# Design review: a minibinder against a bacterial cupin domain-containing protein

The target is a cupin domain-containing protein from bacteria.

Target sequence: MPPKIRQRLFRSRPRLIRGAGRERLTAEHCFIRQLWGLPADRTLSVARARVRPGVITAWHTLDRTCEWYLIFSGTGRVEVGRARPRRVGPGDLVFIPPDTRQRITNVGRRDLVFYCLCQPAFSPSCYHSGERSHPRHKRGDP

Starting binder sequence: NDFLAGLSPEEQERVILLIELAEFMKMVKKFIKKTEKKLKKAKKKGSEEAEDYAEDVEFAKQLLKAFERAEKKVKAQ

Predicted starting complex, target first:
Amino acid sequence: MPPKIRQRLFRSRPRLIRGAGRERLTAEHCFIRQLWGLPADRTLSVARARVRPGVITAWHTLDRTCEWYLIFSGTGRVEVGRARPRRVGPGDLVFIPPDTRQRITNVGRRDLVFYCLCQPAFSPSCYHSGERSHPRHKRGDP
Amino acid sequence: NDFLAGLSPEEQERVILLIELAEFMKMVKKFIKKTEKKLKKAKKKGSEEAEDYAEDVEFAKQLLKAFERAEKKVKAQ
Repeated sequence: MPPKIRQRLFRSRPRLIRGAGRERLTAEHCFIRQLWGLPADRTLSVARARVRPGVITAWHTLDRTCEWYLIFSGTGRVEVGRARPRRVGPGDLVFIPPDTRQRITNVGRRDLVFYCLCQPAFSPSCYHSGERSHPRHKRGDP
Repeated sequence: NDFLAGLSPEEQERVILLIELAEFMKMVKKFIKKTEKKLKKAKKKGSEEAEDYAEDVEFAKQLLKAFERAEKKVKAQ
């Protein structure tokens, strides 16, 4: 894979994997813990995600919220929008623009641990399932 | 962990968060450094990738500043 294509995938979009609740999980076998965010900081949230070997997180988007994945340990395959899947490992940083569907798979033999960094801070109201979200949220009223 | 002993649960959470924020900043700084090297090479070659690298660096620096603000807020608690 040429570095040029890898860079463009990095710039496509980030995402928060944590479900609508704080400590509760939307995706099976994905452990999420919020470390920082609302109400203390409206401009940034930080969560740590842990995904067991073989697990694939659910497709989703974050409304008006960009996200970074900071890979701490393990090996993952990130899928962002329509970009080609990218392999990621420790020290890799993935940028995900707002409103872009995404998921990540643990393709290694150890837990995949990464940090989900949202700007602005993650709110449950910004999270939308990847199942063709437009029709499911017909009004989108405030 | 023995260095957390004697701290209230709230103090323990703060200490742990500060340790993890420091680790985040370290990872982002490494990313910036590596990407700035790629940017320099891309500019020298006149590669269109230079714009992508520059954008990556810009966003990463904004993230680093956000971490620094969060660190200050946590310490102020």

All structures and outcomes here are computational predictions, assessed at the binding interface rather than measured.

## 1. Lys73→Asp

With Lys73→Asp, the complex is predicted to be looser than with the starting design, which remains the parent. The edit turns a positive charge negative in the binder's second helix. Neither version settles into a reliable position on the target, so contacts cannot explain the decline.

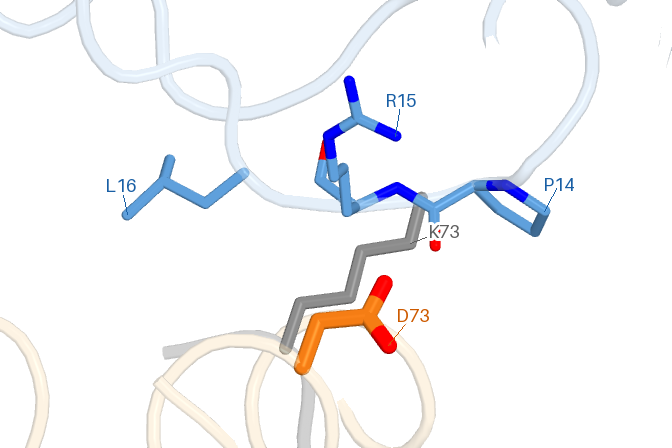
Lys73→Asp near target Pro14, Arg15 and Leu16, with the old binder overlaid on the new pose, the old side chain gray, the new one orange and target residues blue. The close-ups each come from a single predicted structure, whose polar contacts are dashed; the text counts only contacts that most of the models share.

## 2. Phe24→Ile

Swapped into the parent, Phe24→Ile greatly boosts predicted binding. The binder previously had no dependable placement; now Ile24, in its first helix, rests against target Leu70 and Tyr115. A compact aliphatic side chain may fit this hydrophobic patch more easily than a broad aromatic ring. This design becomes the parent.

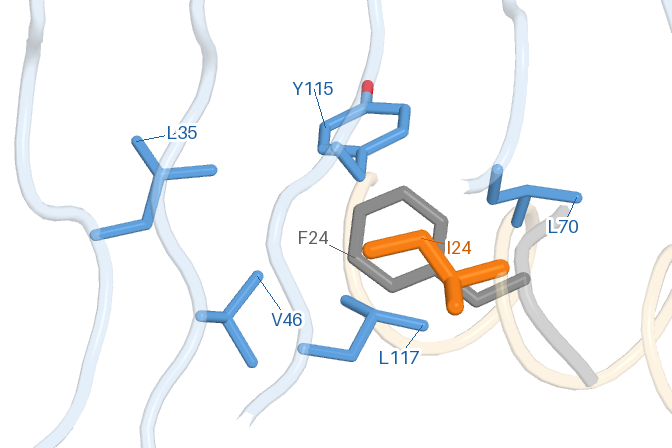
Phe24→Ile among target Leu35, Val46, Leu70, Tyr115 and Leu117.

## 3. Phe67→Leu

The Phe67→Leu variant is expected to bind far more avidly than the parent. In the second helix, Phe67 touches target Leu44, Val46 and Leu117, whereas leucine keeps only Leu44. The contacts alone do not account for the gain, though a smaller hydrophobic residue may let the helix seat more comfortably. Leu67 is carried forward with Ile24.

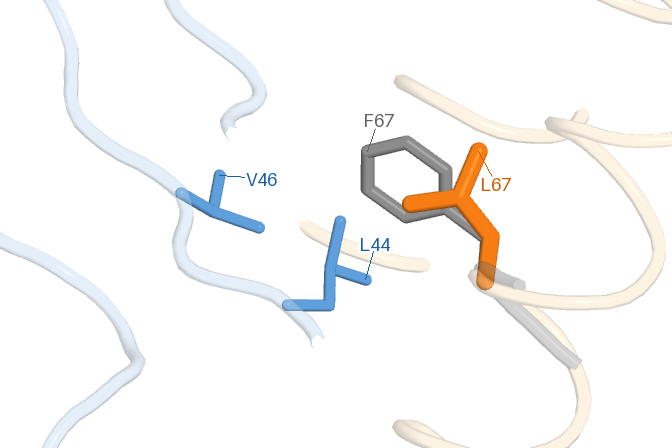
Phe67→Leu beside target Leu44 and Val46, with the old binder overlaid on the new pose.

## 4. Ile24→Tyr

For the Ile24→Tyr variant, the modelled interface binds far worse than the parent's. Tyrosine still meets target Leu70 and Tyr115, but the binder moves, separating its Met27 from target Phe72 and its Leu63 from target Leu93. Both aromatic residues seen at position 24 fare much worse than isoleucine, suggesting limited room for a ring. Ile24 stays.

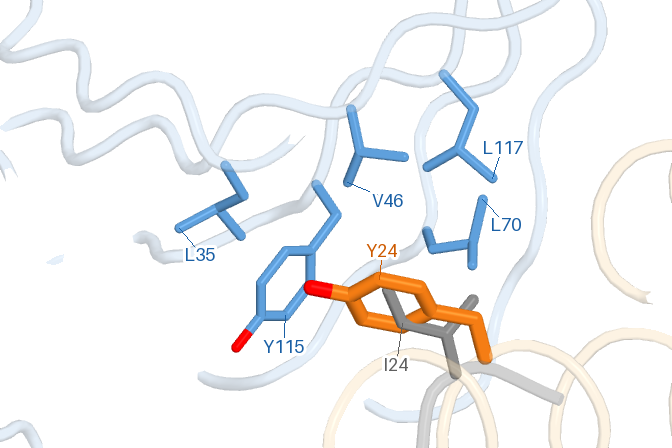
Ile24→Tyr among target Leu35, Val46, Leu70, Tyr115 and Leu117.

## 5. Ala66→Val

Carrying Ala66→Val, the predicted complex appears far less stable than the parent's. Alanine, in the second helix, only grazes target Leu44 and Gln119, and valine engages both. The binder shifts, bringing its Phe31 against target Asp92, while binder Phe59, Leu67 and Lys73 lose their packing against target Trp68, Leu44 and Trp36, respectively. Branching close to the backbone may lever the helix out of place. The parent keeps Ala66.

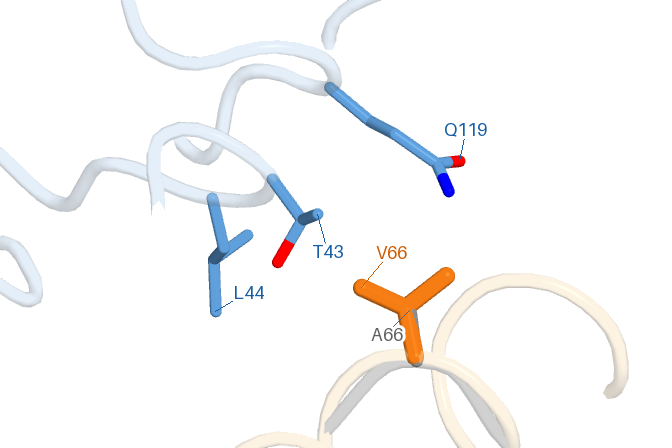
Ala66→Val near target Thr43, Leu44 and Gln119, with the old binder overlaid on the new pose.

## 6. Gln12→Trp

Per the model, Gln12→Trp probably leaves recognition of the target intact. Neither residue at this first-helix position makes a lasting contact with the target, so the large indole ring apparently finds nothing to bury itself against. The edit is not kept.

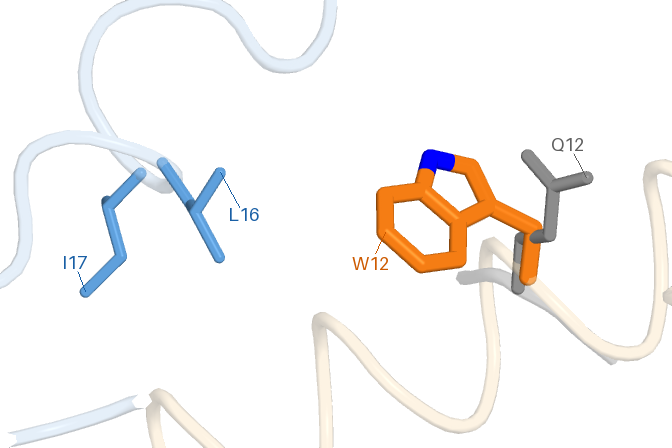
Gln12→Trp with target Leu16 and Ile17.

## 7. Leu63→Arg

The binder bearing Leu63→Arg is predicted to form a looser complex than the parent does. Leu63, in the second helix, nestles among target Trp68, Leu93 and Leu117. Arginine keeps Trp68 and trades the leucines for packing and a hydrogen bond with target Gln119, while binder Leu67 reaches target Leu117. These gains probably fail to repay the cost of putting a charge in a hydrophobic site. Leu63 stays.

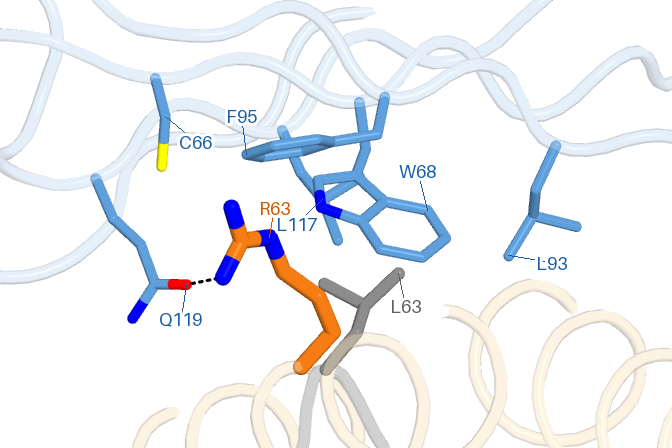
Leu63→Arg among target Cys66, Trp68, Leu93, Phe95, Leu117 and Gln119.

## 8. Leu63→Tyr

Introduced into the parent, Leu63→Tyr severely impairs predicted binding. Tyrosine retains target Trp68 and Leu117 but gives up Leu93, and the pose changes, with binder Leu67 leaving target Leu44. Together with the arginine result, this suggests that the site prefers a moderately sized, wholly nonpolar side chain. The edit is dropped.

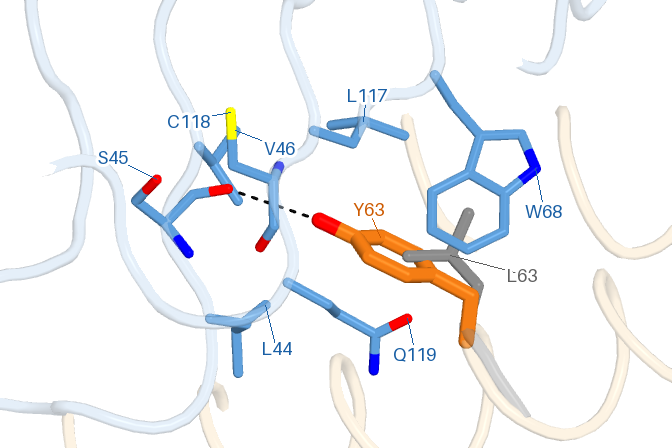
Leu63→Tyr near target Leu44, Val46, Trp68, Leu117 and Gln119, with the old binder overlaid on the new pose.

## 9. Lys73→Gly

The Lys73→Gly variant is expected to bind far less avidly than the parent. Lys73 lies against target Trp36 and Asp41 and forms a salt bridge with the aspartate. Glycine leaves only a faint touch on Trp36, and the binder shifts. Losing both the charge pair and the packing is the likely cause, and glycine may also weaken the helix. Lys73 is retained.

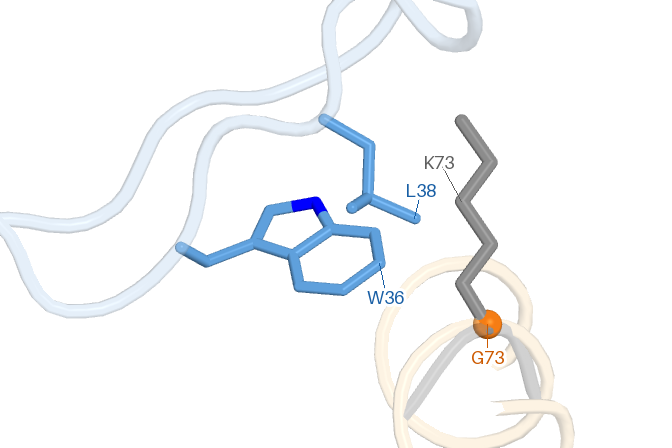
Lys73→Gly near target Trp36 and Leu38, with the old binder overlaid on the new pose.

## 10. Ala60→Tyr

For the Ala60→Tyr variant, the computed interface binds about as well as the parent's. Ala60, in the second helix, just brushes target Trp68 and Leu93, while tyrosine makes fuller contact with both. As the pose adjusts, binder Leu67 gains target Leu117 and binder Leu63 loses target Leu93. The gains and losses plausibly cancel, and the parent is unchanged.

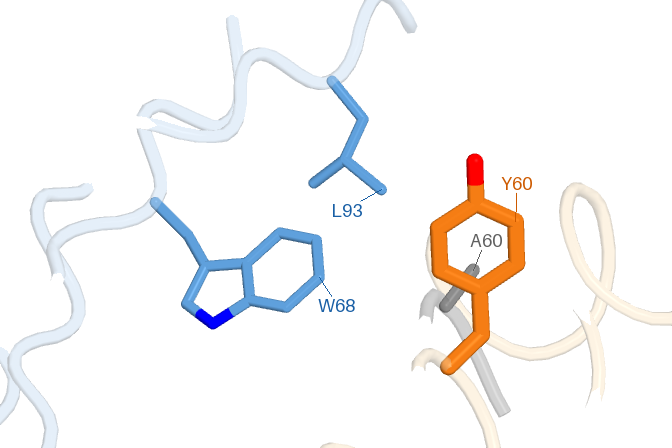
Ala60→Tyr beside target Trp68 and Leu93.

## 11. Ala60→Phe

With Ala60→Phe, the modelled complex appears much less stable than the parent's. Like tyrosine, phenylalanine presses against target Trp68 and Leu93, the binder moves, and its Leu63 parts from target Leu93. This time binder Leu67 gains nothing in return. That may contribute, but the contacts do not fully explain so wide a gap between rings that differ by a hydroxyl. Ala60 stays.

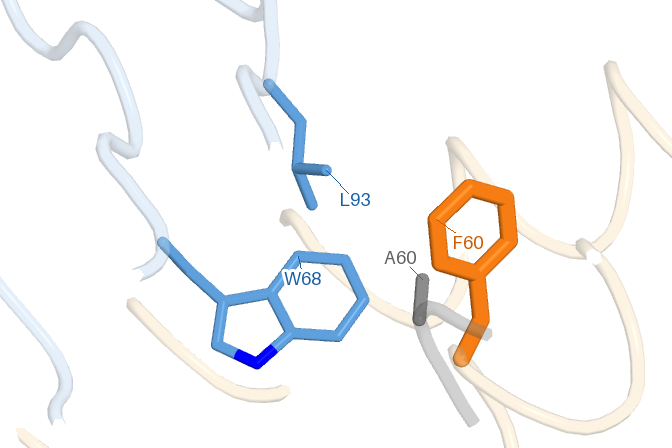
Ala60→Phe beside target Trp68 and Leu93.

## 12. Val74→Leu

According to the model, Val74→Leu probably impairs recognition of the target severely. Both residues, near the end of the second helix, lean on target Trp36. The pose changes, and binder Leu67 even gains contact with target Leu117. Nothing in these contacts explains the large loss. Val74 is retained.

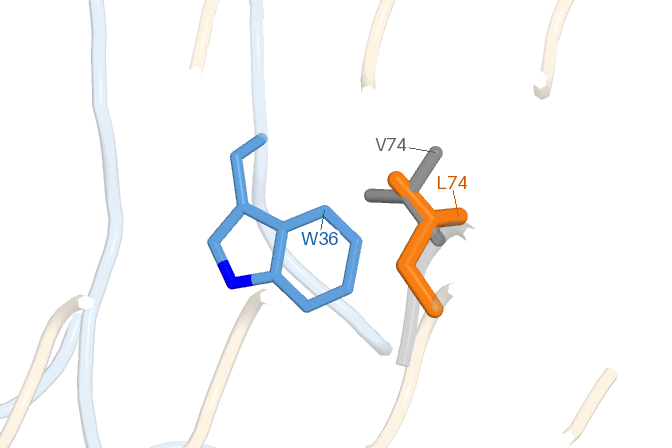
Val74→Leu next to target Trp36.

## 13. Phe3→Leu

The complex formed with Phe3→Leu is predicted to be about as tight as the parent's. Phe3, in the binder's opening loop, touches target Arg8, whereas leucine finds no consistent partner. That contact therefore seems to contribute little. The parent keeps Phe3.

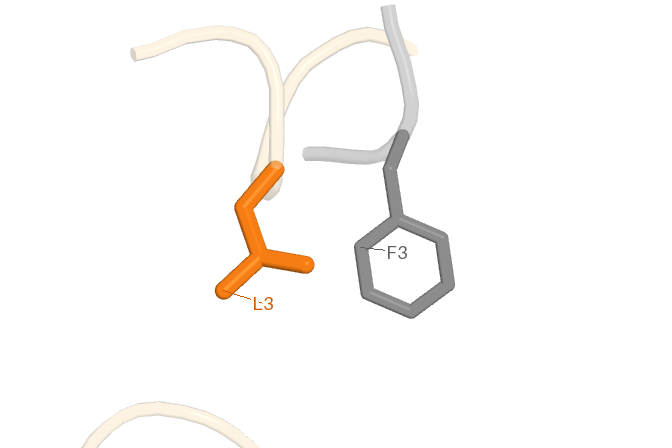
Phe3→Leu, with the old binder overlaid on the new pose and no target residue near enough to draw.

## 14. Val74→Met

Placed in the parent, Val74→Met does not appreciably alter predicted binding. Methionine maintains the contact with target Trp36, although the binder shifts and its Leu17 loses that same tryptophan. An unbranched, flexible chain may adapt to the ring where leucine's forked end cannot, so size alone is a poor guide at position 74. The edit is not carried forward.

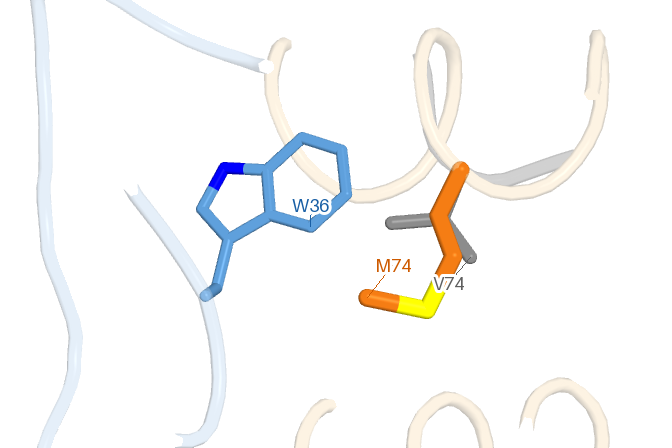
Val74→Met next to target Trp36.

## 15. Ala70→Ile

The Ala70→Ile variant is expected to bind less avidly than the parent. Ala70, in the second helix, already sits against target Trp36, and isoleucine also reaches target Leu44. The binder repositions, and its Glu23 meets target Phe72. The added contacts bring no benefit, perhaps because a small residue lets the helix lie closer to the target. Ala70 stays.

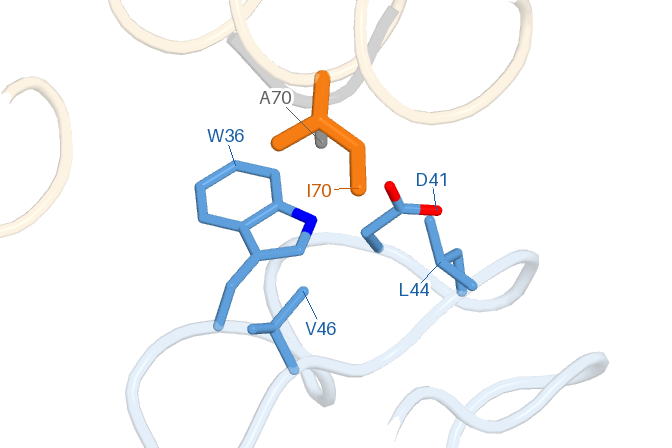
Ala70→Ile among target Trp36, Asp41, Leu44 and Val46.

## 16. Phe31→Tyr

For the Phe31→Tyr variant, the modelled interface binds better than the parent's. Either ring, projecting from the first helix, rests on target Leu93, so the contacts do not reveal the reason. One possibility is that the hydroxyl suits a partly exposed position while the ring preserves the packing. This design becomes the parent, adding Tyr31 to Ile24 and Leu67.

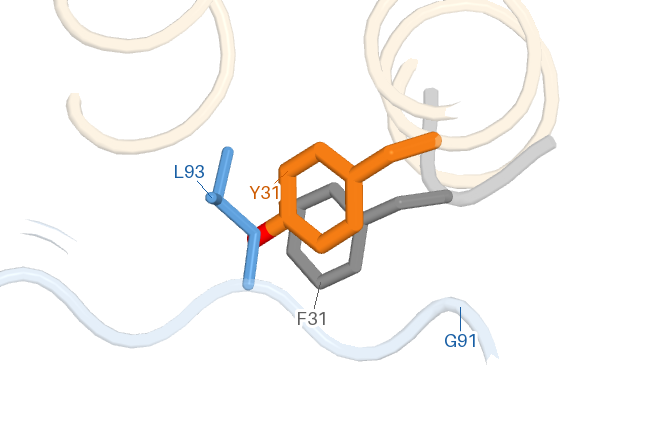
Phe31→Tyr beside target Gly91 and Leu93.

## 17. Tyr31→Glu

Carrying Tyr31→Glu, the computed complex appears less stable than the new parent's. Glutamate still touches target Leu93, but a flexible, charged chain probably covers a leucine less well than an aromatic face does. Polarity alone is thus unlikely to be what favors tyrosine. Tyr31 is retained.

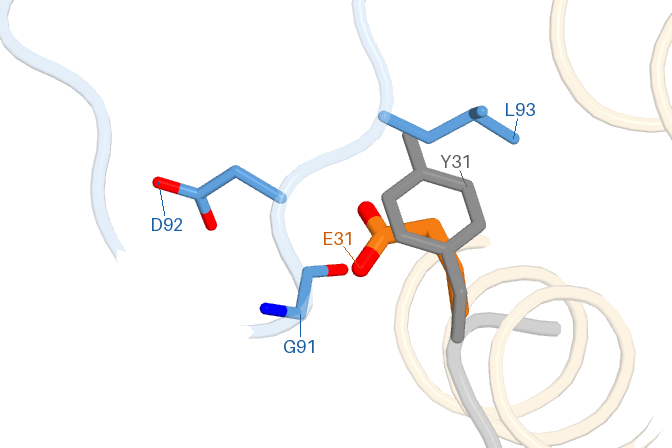
Tyr31→Glu beside target Gly91, Asp92 and Leu93.

## 18. Phe59→His

Per the model, Phe59→His probably enhances recognition of the target. Phe59, in the second helix, lies against target Trp68 and Phe95. Histidine keeps Phe95 and replaces the Trp68 packing with a backbone hydrogen bond to that residue. Nearby, binder Gln62 now contacts target Trp68 and hydrogen-bonds to target Gln119, and binder Leu67 reaches target Leu117. The smaller, polar ring may allow this whole stretch of helix to fit better. His59 joins the parent.

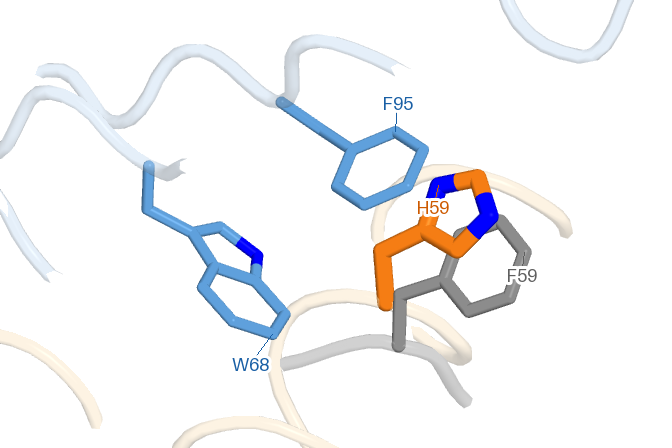
Phe59→His beside target Trp68 and Phe95.

## 19. Ala66→Met

With Ala66→Met, the complex is predicted to be about as tight as the parent's. In this parent Ala66 rests on target Leu44, and methionine extends to target Gln119 as well. Its tolerance fits the idea that valine's difficulty is branching near the backbone, although the two edits are made in different parents. Ala66 stays.

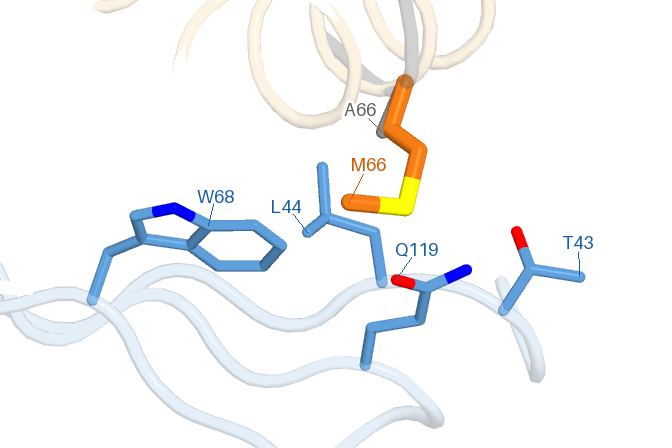
Ala66→Met among target Thr43, Leu44, Trp68 and Gln119.

## The best design and what the target favors

The best design is design 18, which carries Phe24→Ile/Phe31→Tyr/Phe59→His/Phe67→Leu. It is predicted to bind far better than the starting design, and its interface is modelled with confidence.

Final binder sequence: NDFLAGLSPEEQERVILLIELAEIMKMVKKYIKKTEKKLKKAKKKGSEEAEDYAEDVEHAKQLLKALERAEKKVKAQ

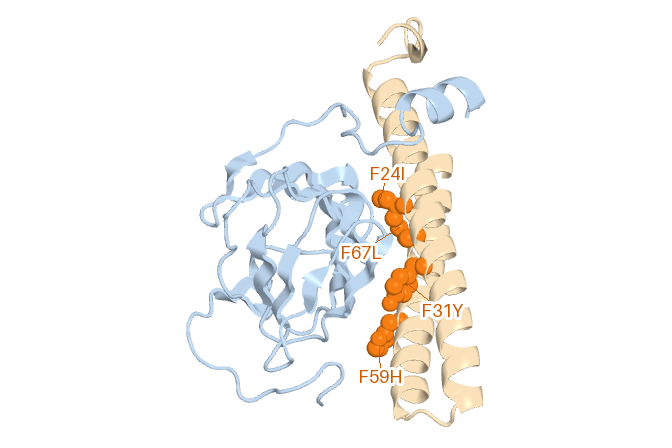
The final complex, with the target pale blue, the binder pale orange and the side chains that differ from the start as orange spheres.

The predictions favor medium-sized aliphatic residues at the hydrophobic center of the interface: binder Ile24 against target Tyr115, binder Leu63 among target Trp68, Leu93 and Leu117, and binder Leu67 against target Leu44 and Leu117. The largest gains come from replacing phenylalanine at positions 24 and 67.

Around that center, they favor side chains that combine packing with polarity. Binder Tyr31 covers target Leu93. Binder His59 meets target Trp68 and Phe95, accompanied by a hydrogen bond from binder Gln62 to target Gln119. Binder Lys73 lies along target Trp36, pairs with Asp41 and hydrogen-bonds to Thr43. Binder Leu17, Ala70, Val74 and Gln77 also gather around that tryptophan.

In the first helix, Ile19 contacts the target's N-terminal segment, Glu20 forms a salt bridge with target Arg48 and a hydrogen bond with target Tyr115, and Met27 meets target Leu70 and Phe72. No edit tests these positions, so their preferences remain open.

The predictions argue against aromatic rings at binder positions 24, 63 and 67, arginine at 63, glutamate at 31 and the loss of Lys73. Alanine is sufficient at 60, 66 and 70, and valine at 74. Tyr60, Met66 and Met74 are merely tolerated, while Phe60, Val66, Ile70 and Leu74 all weaken predicted binding. On this target, the predictions favor side chains that fit the available space over larger ones that add contacts but displace the binder.